The target was the secreted effector protein PipB2 from Pseudomonadota, possibly a single domain of it: MEKKQTPFATLTQVAAVAAIALSTTNAALAWSDQTTNERDYNTVCEYIPEAQCAGAIRMDADMSGVDMTDASMTTMRLDRANLSRAKLERAILHMTNLVEADLSFANLTGAHMHAVNLQGANLMMANLSGVNLLDANLSGANLLGANLNGAILIEAKLDNATWPDGRVCAAGSIGECR

The starting design was a 77-residue minibinder: MEEKKVKVQGVEYPYRFLDEGKIAQLFDEENGELKLLPLSVYKNDKGEVYVLQDYKIKPVSDSLIEDVKKEMEKVFS

Folding the sequences together gives this model.
């Protein structure tokens, strides 16, 4: 029988030097099996290019400015994480939870974001050119000033999102901001 | 947590649900340790099941993807 491994809540500890120390602390806290009941089975995730972070639990993490170009990030938990100004070009983010994450000014050019959950995320000024957002949840997301040139938005939920031009998408917006 | 497994091509893969049952993560067991498979599965709002590959982990054959989809359709239904 497999040993149960307890996942974690990331505490809201986000200052740059403290974030390095708190990233170590966050890893320890990520093993809690509290109310989420999710276990972090990923033992190799580091915030580097070509990182192997699939399935990792890093809620509330301070990842501002990280370079994770070409990383494997499928099914990560990144709720409320700070990814502002992160380099995420061509990252694989399928089904990743980014609810209320800060991705402002992030470079997501060419990322694979099929079925990603970006509900309420801050994508202000993010570069989303050429991204695949098929079936993504962008409800309530802030896309003000974001670059969506060449993005695939088929079946993306856009209810109440702020569009790049600043207008707010109507309820029921799917695939297009209405 | 109860252990859940799906059998695909003769191999049993532990799995767990995420996102209120909309997403399934599959695992492979090697040397007594669980490793995340490069396949994850979700069910969209239309009830359609998709299997997505993270090729940055390792490539997976189309045959395995197809059979995972068939077996997980039973699990989601």
């Amino acid at each position: 029988m497999e040993k149960k491994q307890t996942p974690f809540a990331t505490l809201t500890q986000v200052a740059a030097v403290a974030a390095i120390a708190l990233s170590t602390t966050n890893a320890a806290l990520a093993w809690s099996d509290q109310t989420t009941n999710e276990r972090d089975y990923n033992t190799v995730c580091e915030y580097i290019p070509e990182a192997q972070c699939a399935g990792a639990i890093r809620m509330d993490a301070d990842m501002s400015g990280v370079d994770m170009t070409d990383a494997s990030m499928t099914t990560m938990r990144l709720d409320r994480a700070n990814l502002s100004r992160a380099k995420l070009e061509r990252a694989i983010l399928h089904m990743t939870n980014l609810v209320e994450a800060d991705l402002s000014f992030a470079n997501l050019t060419g990322a694979h974001m099929h079925a990603v959950n970006l509900q309420g995320a801050n994508l202000m000024m993010a570069n989303l050119s050429g991204v695949n957002l098929l079936d993504a949840n962008l409800s309530g997301a802030n896309l003000l000033g974001a670059n969506l040139n060449g993005a695939i938005l088929i079946e993306a939920k856009l209810d109440n999102a702020t569009w790049p031009d600043g207008r707010v998408c109507a309820a029921g917006s799917i695939g297009e901001c209405r | 947590m109860e252990e859940k497994k799906v059998k695909v091509q003769g191999v049993e893969y532990p799995y767990r649900f995420l996102d209120e049952g909309k997403i399934a993560q599959l695992f492979d067991e090697e040397n007594g340790e669980l490793k995340l498979l490069p396949l994850s599965v979700y069910k969209n709002d239309k009830g359609e099941v998709y299997v997505l590959q993270d090729y940055k982990i390792k490539p997976v054959s189309d045959s395995l993807i197809e059979d995972v989809k068939k077996e997980m359709e039973k699990v989601f239904s």

All structures and binding changes were computed by a model that assessed predicted interfaces, and none was measured.

The first binder mutant, I23R+V41K, was predicted to bind far worse than the starting design, the initial baseline. Binder Ile23 had rested against target Met95, which Val41 only grazed. The mutant could not be placed reliably on the target, possibly because two positive charges suited that nonpolar methionine poorly.

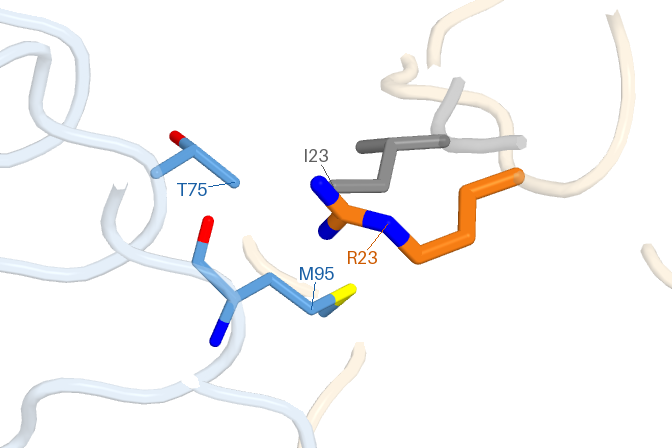
I23R overlaid on the baseline pose near target Thr75 and Met95, with the old side chain gray, the new one orange and target residues blue. In every panel, a dashed line is a polar contact in that particular model; some don't hold up in repeat predictions, and the text doesn't count them.

With R16K+L52F+Y55W, predicted affinity fell. Binder Arg16 had hydrogen-bonded to the backbone of target Arg39, Leu52 had lain against target His94, Met95 and His114, and Tyr55 had met target Ile92. Each substitution kept its broad chemical class, but no dependable complex emerged to show which was responsible.

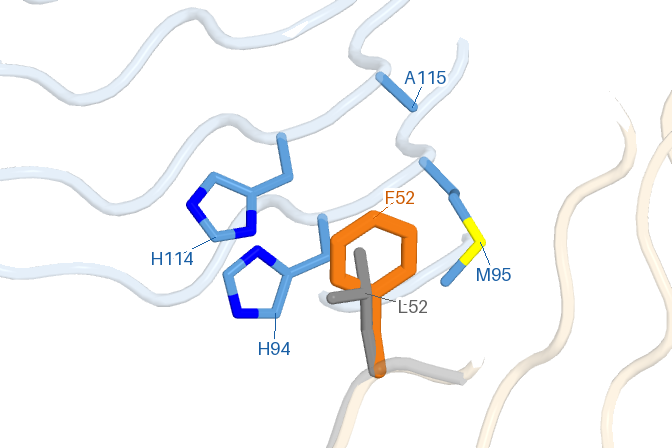
L52F beside target His94, Met95, His114 and Ala115.

L36A+D54E was predicted to weaken binding greatly. In the baseline, binder Leu36 touched target Ala54, and binder Asp54 hydrogen-bonded to target Ser72 and Thr74. The new contacts were uncertain, but alanine may have been too short to reach, and the longer glutamate may have misaligned its carboxylate with the hydroxyls.

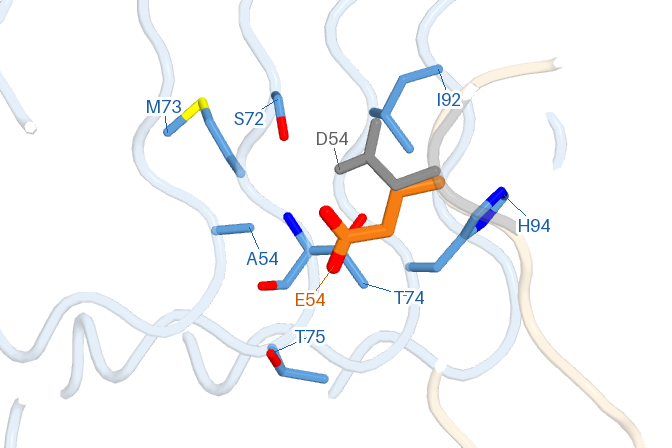
D54E overlaid on the baseline pose near target Ser72, Thr74 and Ile92.

L36Q+D45Y left predicted affinity about the same, and the baseline was kept. Binder Gln36 retained contact with target Ala54 and added a hydrogen bond to Thr75. Binder Tyr45 exchanged the aspartate's salt bridge with target Lys157 for a hydrogen bond to Glu155. The binder also shifted, gaining a backbone hydrogen bond from its Asp19 while losing bonds from its Arg16 and Gln25, so gains and losses may have cancelled.

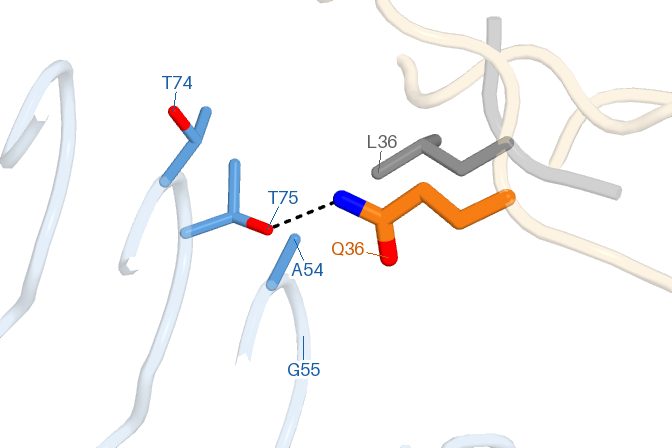
L36Q with target Ala54, Gly55, Thr74 and Thr75.

Under D45S+Y50E+L52K, predicted affinity fell steeply, and the binder's position became uncertain. Serine could not keep the salt bridge from binder Asp45 to target Lys157. Binder Glu50 may also have repelled target Asp135, while Lys52 brought a charge where leucine had fitted against target His94, Met95 and His114. Any of these could have contributed.

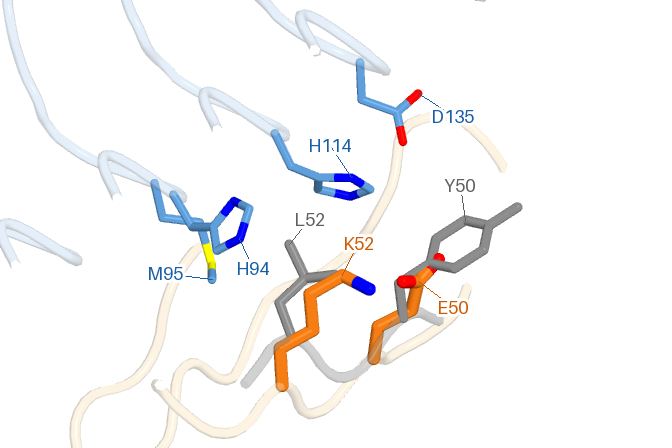
Y50E+L52K near target His94, Met95, His114 and Asp135.

Q25V+Q53Y+Y55F was predicted to bind about as well as the baseline and was not adopted. Binder Val25 still touched target Thr75 without the glutamine's hydrogen bond, Tyr53 stayed at the fringe of target His94, and Phe55 preserved the contact with target Ile92. Neither the Gln25 amide nor the Tyr55 hydroxyl appeared essential, although a shift of the binder may have compensated for their loss.

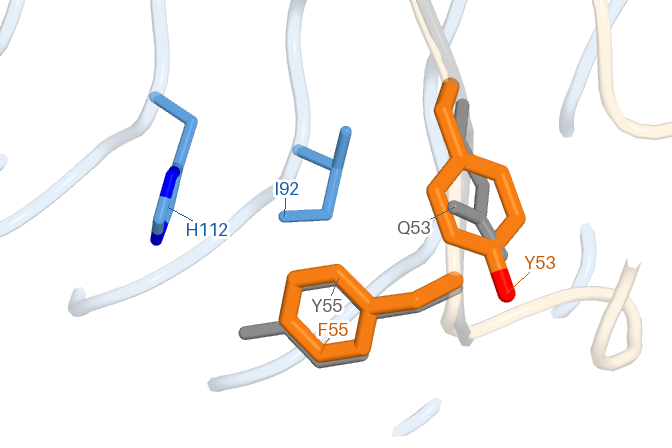
Q53Y+Y55F with target Ile92 and His112.

The mutant I23F+L34Y+V41I was predicted to bind worse. Binder Ile23 and, marginally, Val41 had contacted target Met95, while binder Leu34 had leaned on target Tyr41. All three side chains grew, which made crowding plausible, but there was no trustworthy structure to confirm it.

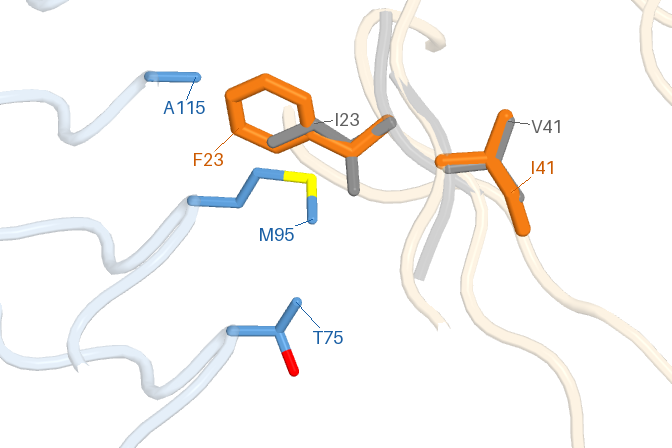
I23F+V41I superimposed on the baseline pose near target Thr75, Met95 and Ala115.

For L18Y+F27N+D54T, predicted affinity fell sharply, and no reliable binding mode was found. Asparagine removed the ring that binder Phe27 had set against target Tyr41, and threonine removed the Asp54 carboxylate that had engaged target Ser72 and Thr74. Either loss could have mattered, as could the added bulk where binder Leu18 had met target Glu38.

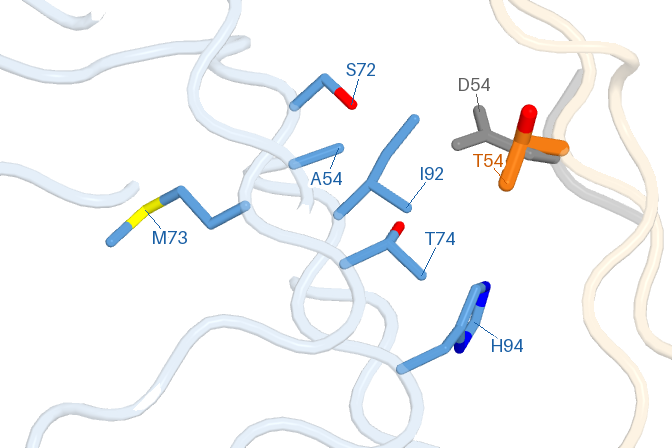
D54T among target Ser72, Thr74, Ile92 and His94.

R16L+V41W was predicted to weaken binding. Leucine could not reproduce the hydrogen bond from binder Arg16 to the backbone of target Arg39, and tryptophan added considerable volume at a binder position that had only brushed target Met95. With the complex poorly defined, the two effects could not be separated.

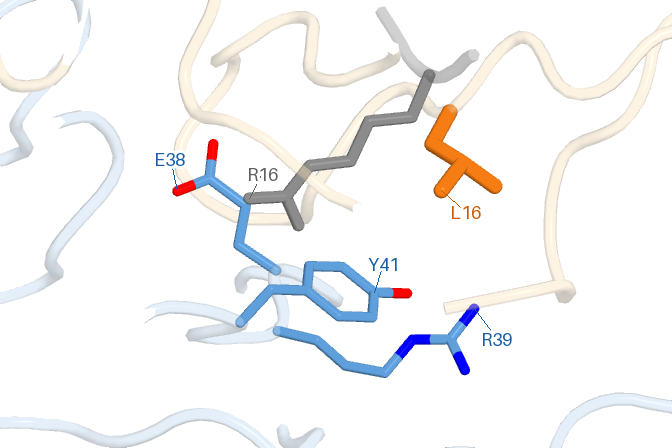
R16L laid over the baseline pose beside target Glu38, Arg39 and Tyr41.

With F27Q+L36G, the design was predicted to bind worse. Binder Phe27 and Leu36 had supplied nonpolar contact to target Tyr41 and Ala54, respectively. The new arrangement was unclear, but polar glutamine and a glycine probably gave up much of that surface, and glycine may also have loosened its strand.

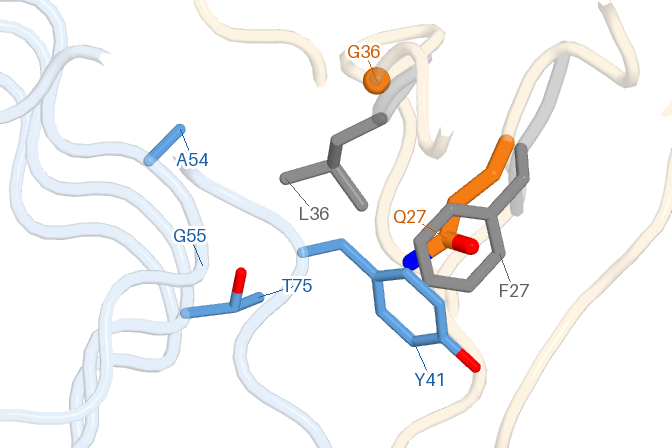
F27Q+L36G overlaid on the baseline pose near target Tyr41, Ala54, Gly55 and Thr75.

L18K+S40H+L52F lowered predicted affinity and yielded no convincing placement. Binder Lys18 might have paired with target Glu38, which leucine had touched, but any such benefit was outweighed. Binder Ser40 and Leu52 had both contacted target Met95, so introducing two rings may have overfilled the space around it.

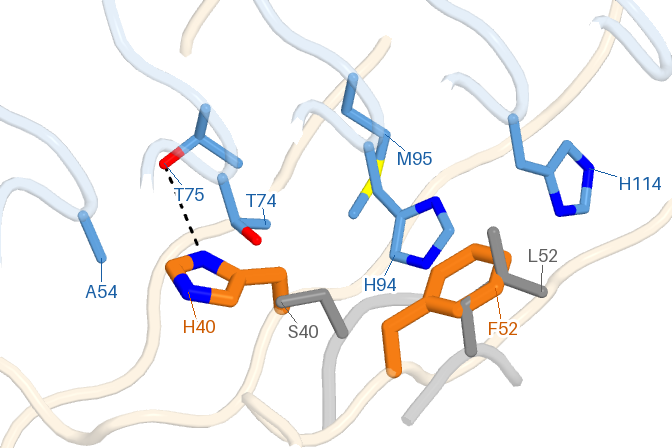
S40H+L52F near target Thr75, His94, Met95 and His114.

The pair L18H+F27H was predicted to weaken binding. Binder Leu18 had lain against target Glu38, and Phe27 against target Tyr41. The more polar histidines may have reproduced this packing poorly, although their contacts could not be established.

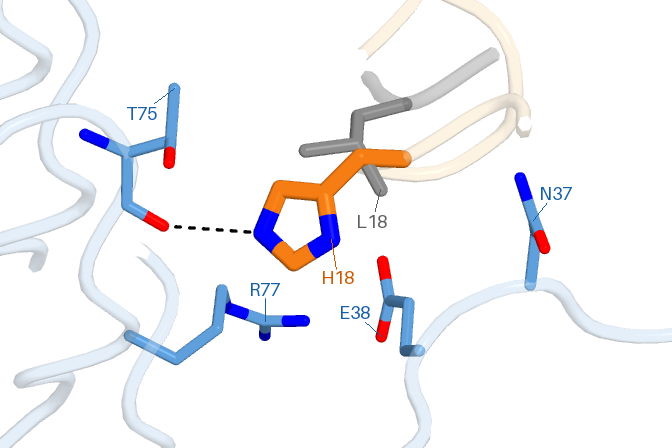
L18H with target Asn37, Glu38, Thr75 and Arg77.

After L52N+Y55N, predicted affinity fell. Small amides replaced the binder leucine that had met target His94, Met95 and His114 and the ring that had met target Ile92. Loss of hydrophobic contact was a likely cause, though the mutant's geometry remained unresolved.

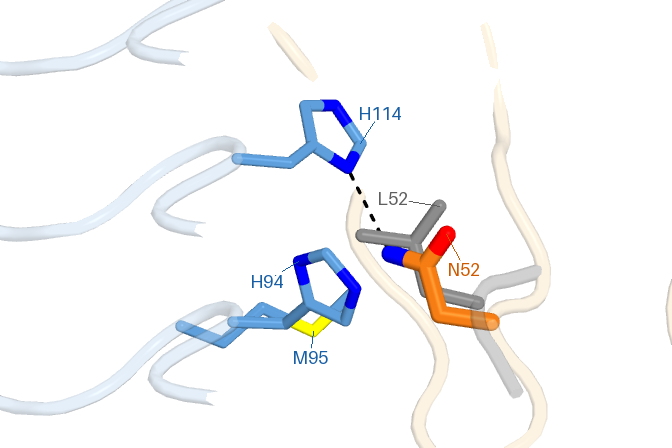
L52N facing target His94, Met95 and His114.

L37G+Y50R+Y55W was predicted to bind far better and became the baseline. Binder Arg50 formed a salt bridge with target Asp135, which tyrosine had scarcely reached. The larger ring of binder Trp55 kept target Ile92 and extended to His112, while binder loop position 37 made no consistent target contact before or after. The binder shifted, so that its Asp19 hydrogen-bonded to target Glu38 and Asn97 and its Ile23 reached target Thr75, whereas its Arg16 and Gln25 lost hydrogen bonds. No single substitution could be credited, and Y55W had earlier been part of a mutant predicted to bind worse.

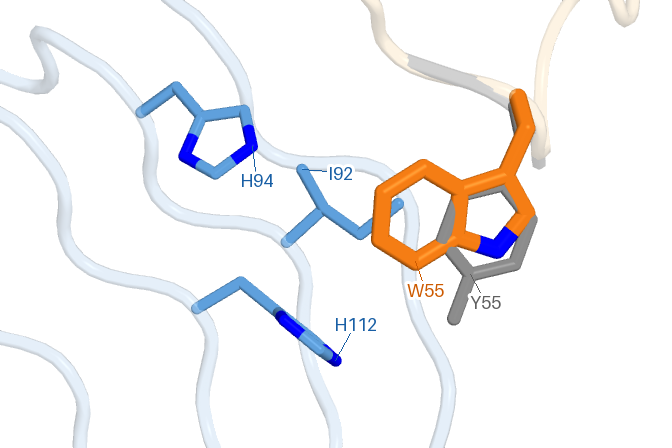
Y55W beside target Ile92, His94 and His112.

On this baseline, D45E+K46R+D54N was predicted to weaken binding. Binder Glu45 and Arg46 preserved the salt bridges to target Lys157 and Glu155, and Asn54 still hydrogen-bonded to target Ser72 and Thr74. Apart from a lost backbone hydrogen bond from binder Lys56 to target Gln52, the contacts offered little explanation.

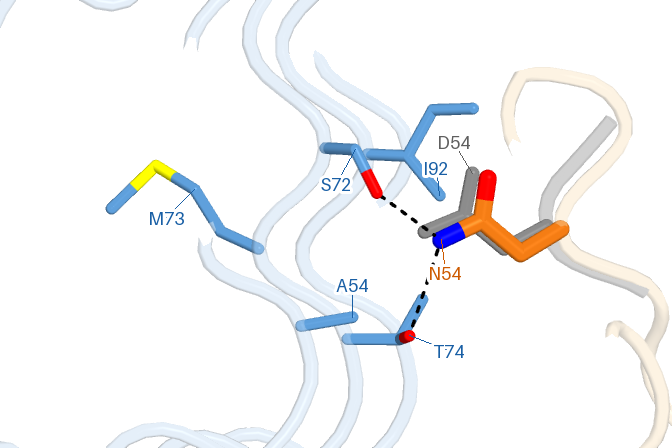
D54N with target Ser72, Thr74 and Ile92.

With R50Y+W55Y, which restored two starting residues while keeping Gly37, predicted affinity fell. Binder Tyr50 touched target His114 in place of the salt bridge to Asp135, and binder Tyr55 kept target Ile92 but lost His112. Added contact between binder Tyr42 and target His114 did not make up the difference. The result suggested that Arg50, Trp55 or both had contributed to the earlier gain, and both were retained.

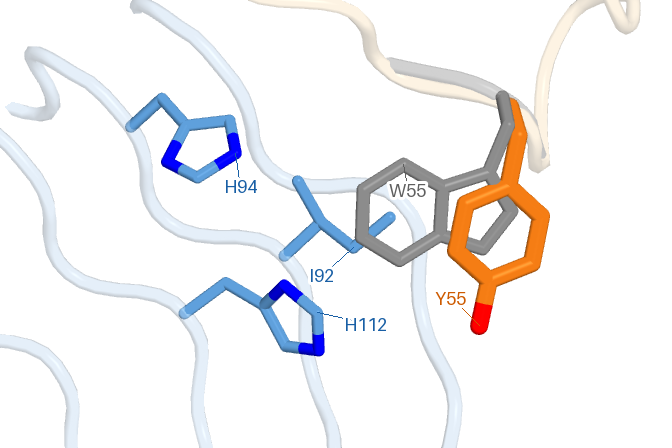
W55Y near target Ile92, His94 and His112.

L36I+K56R was predicted to strengthen binding and was carried forward. Where binder Leu36 had touched only target Ala54, the differently branched isoleucine also reached target Tyr41 and Gly55. Binder Arg56 kept the lysine's salt bridge to target Asp70 and its hydrogen bonds to Gln52 and Asp70. It gave up contact with target Ser72 but added a hydrogen bond to the backbone of target Arg90, consistent with the extra donors of a guanidinium group. Either substitution could have accounted for the rise.

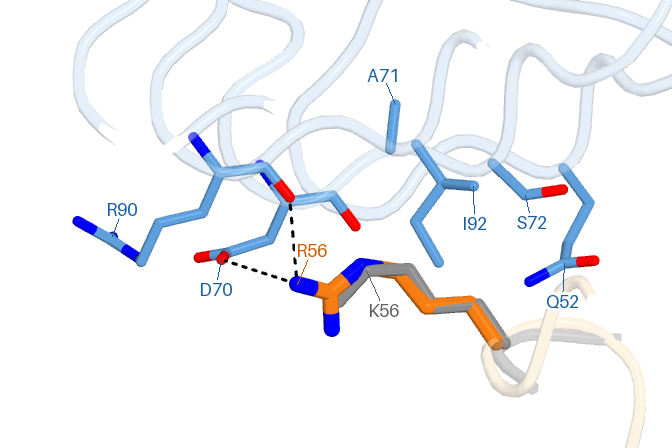
K56R among target Gln52, Asp70, Ser72, Arg90 and Ile92.

The best design overall carried L36I+L37G+Y50R+Y55W+K56R and was predicted, with a confidently modelled interface, to bind far better than the start: MEEKKVKVQGVEYPYRFLDEGKIAQLFDEENGELKIGPLSVYKNDKGEVRVLQDWRIKPVSDSLIEDVKKEMEKVFS

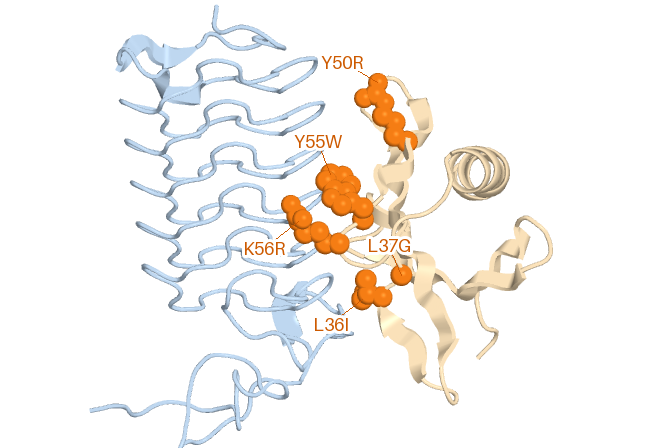
The final complex, with the target pale blue, the binder pale orange and side chains that differ from the start as orange spheres.

Taken together, the predictions favored a binder that covered two patches of PipB2 with largely nonpolar side chains. Binder Ile23, Ser40, Tyr42 and Leu52 surrounded target Met95, while binder Leu18, Phe27, Leu34 and Ile36 gathered around target Tyr41. They also favored an aromatic residue at binder position 55 against target Ile92, with tryptophan reaching His112 as well.

Around this packing, the favored design matched charges: binder Arg50 with target Asp135, Arg56 with target Asp70, Asp45 with target Lys157 and Lys46 with target Glu155. It kept the short Asp54 to accept hydrogen bonds from target Ser72 and Thr74. Binder positions 25, 45 and 53 appeared more tolerant, and the role of Gly37 remained unclear.

The predictions disfavored mutants that put charged or bulkier residues at binder positions 23, 41 and 52, polar residues at 27 or 52, or alanine or glycine at 36, as well as every mutant that replaced Asp54. Because substitutions were always made in combination, these preferences were inferred from groups and were not established for any one position.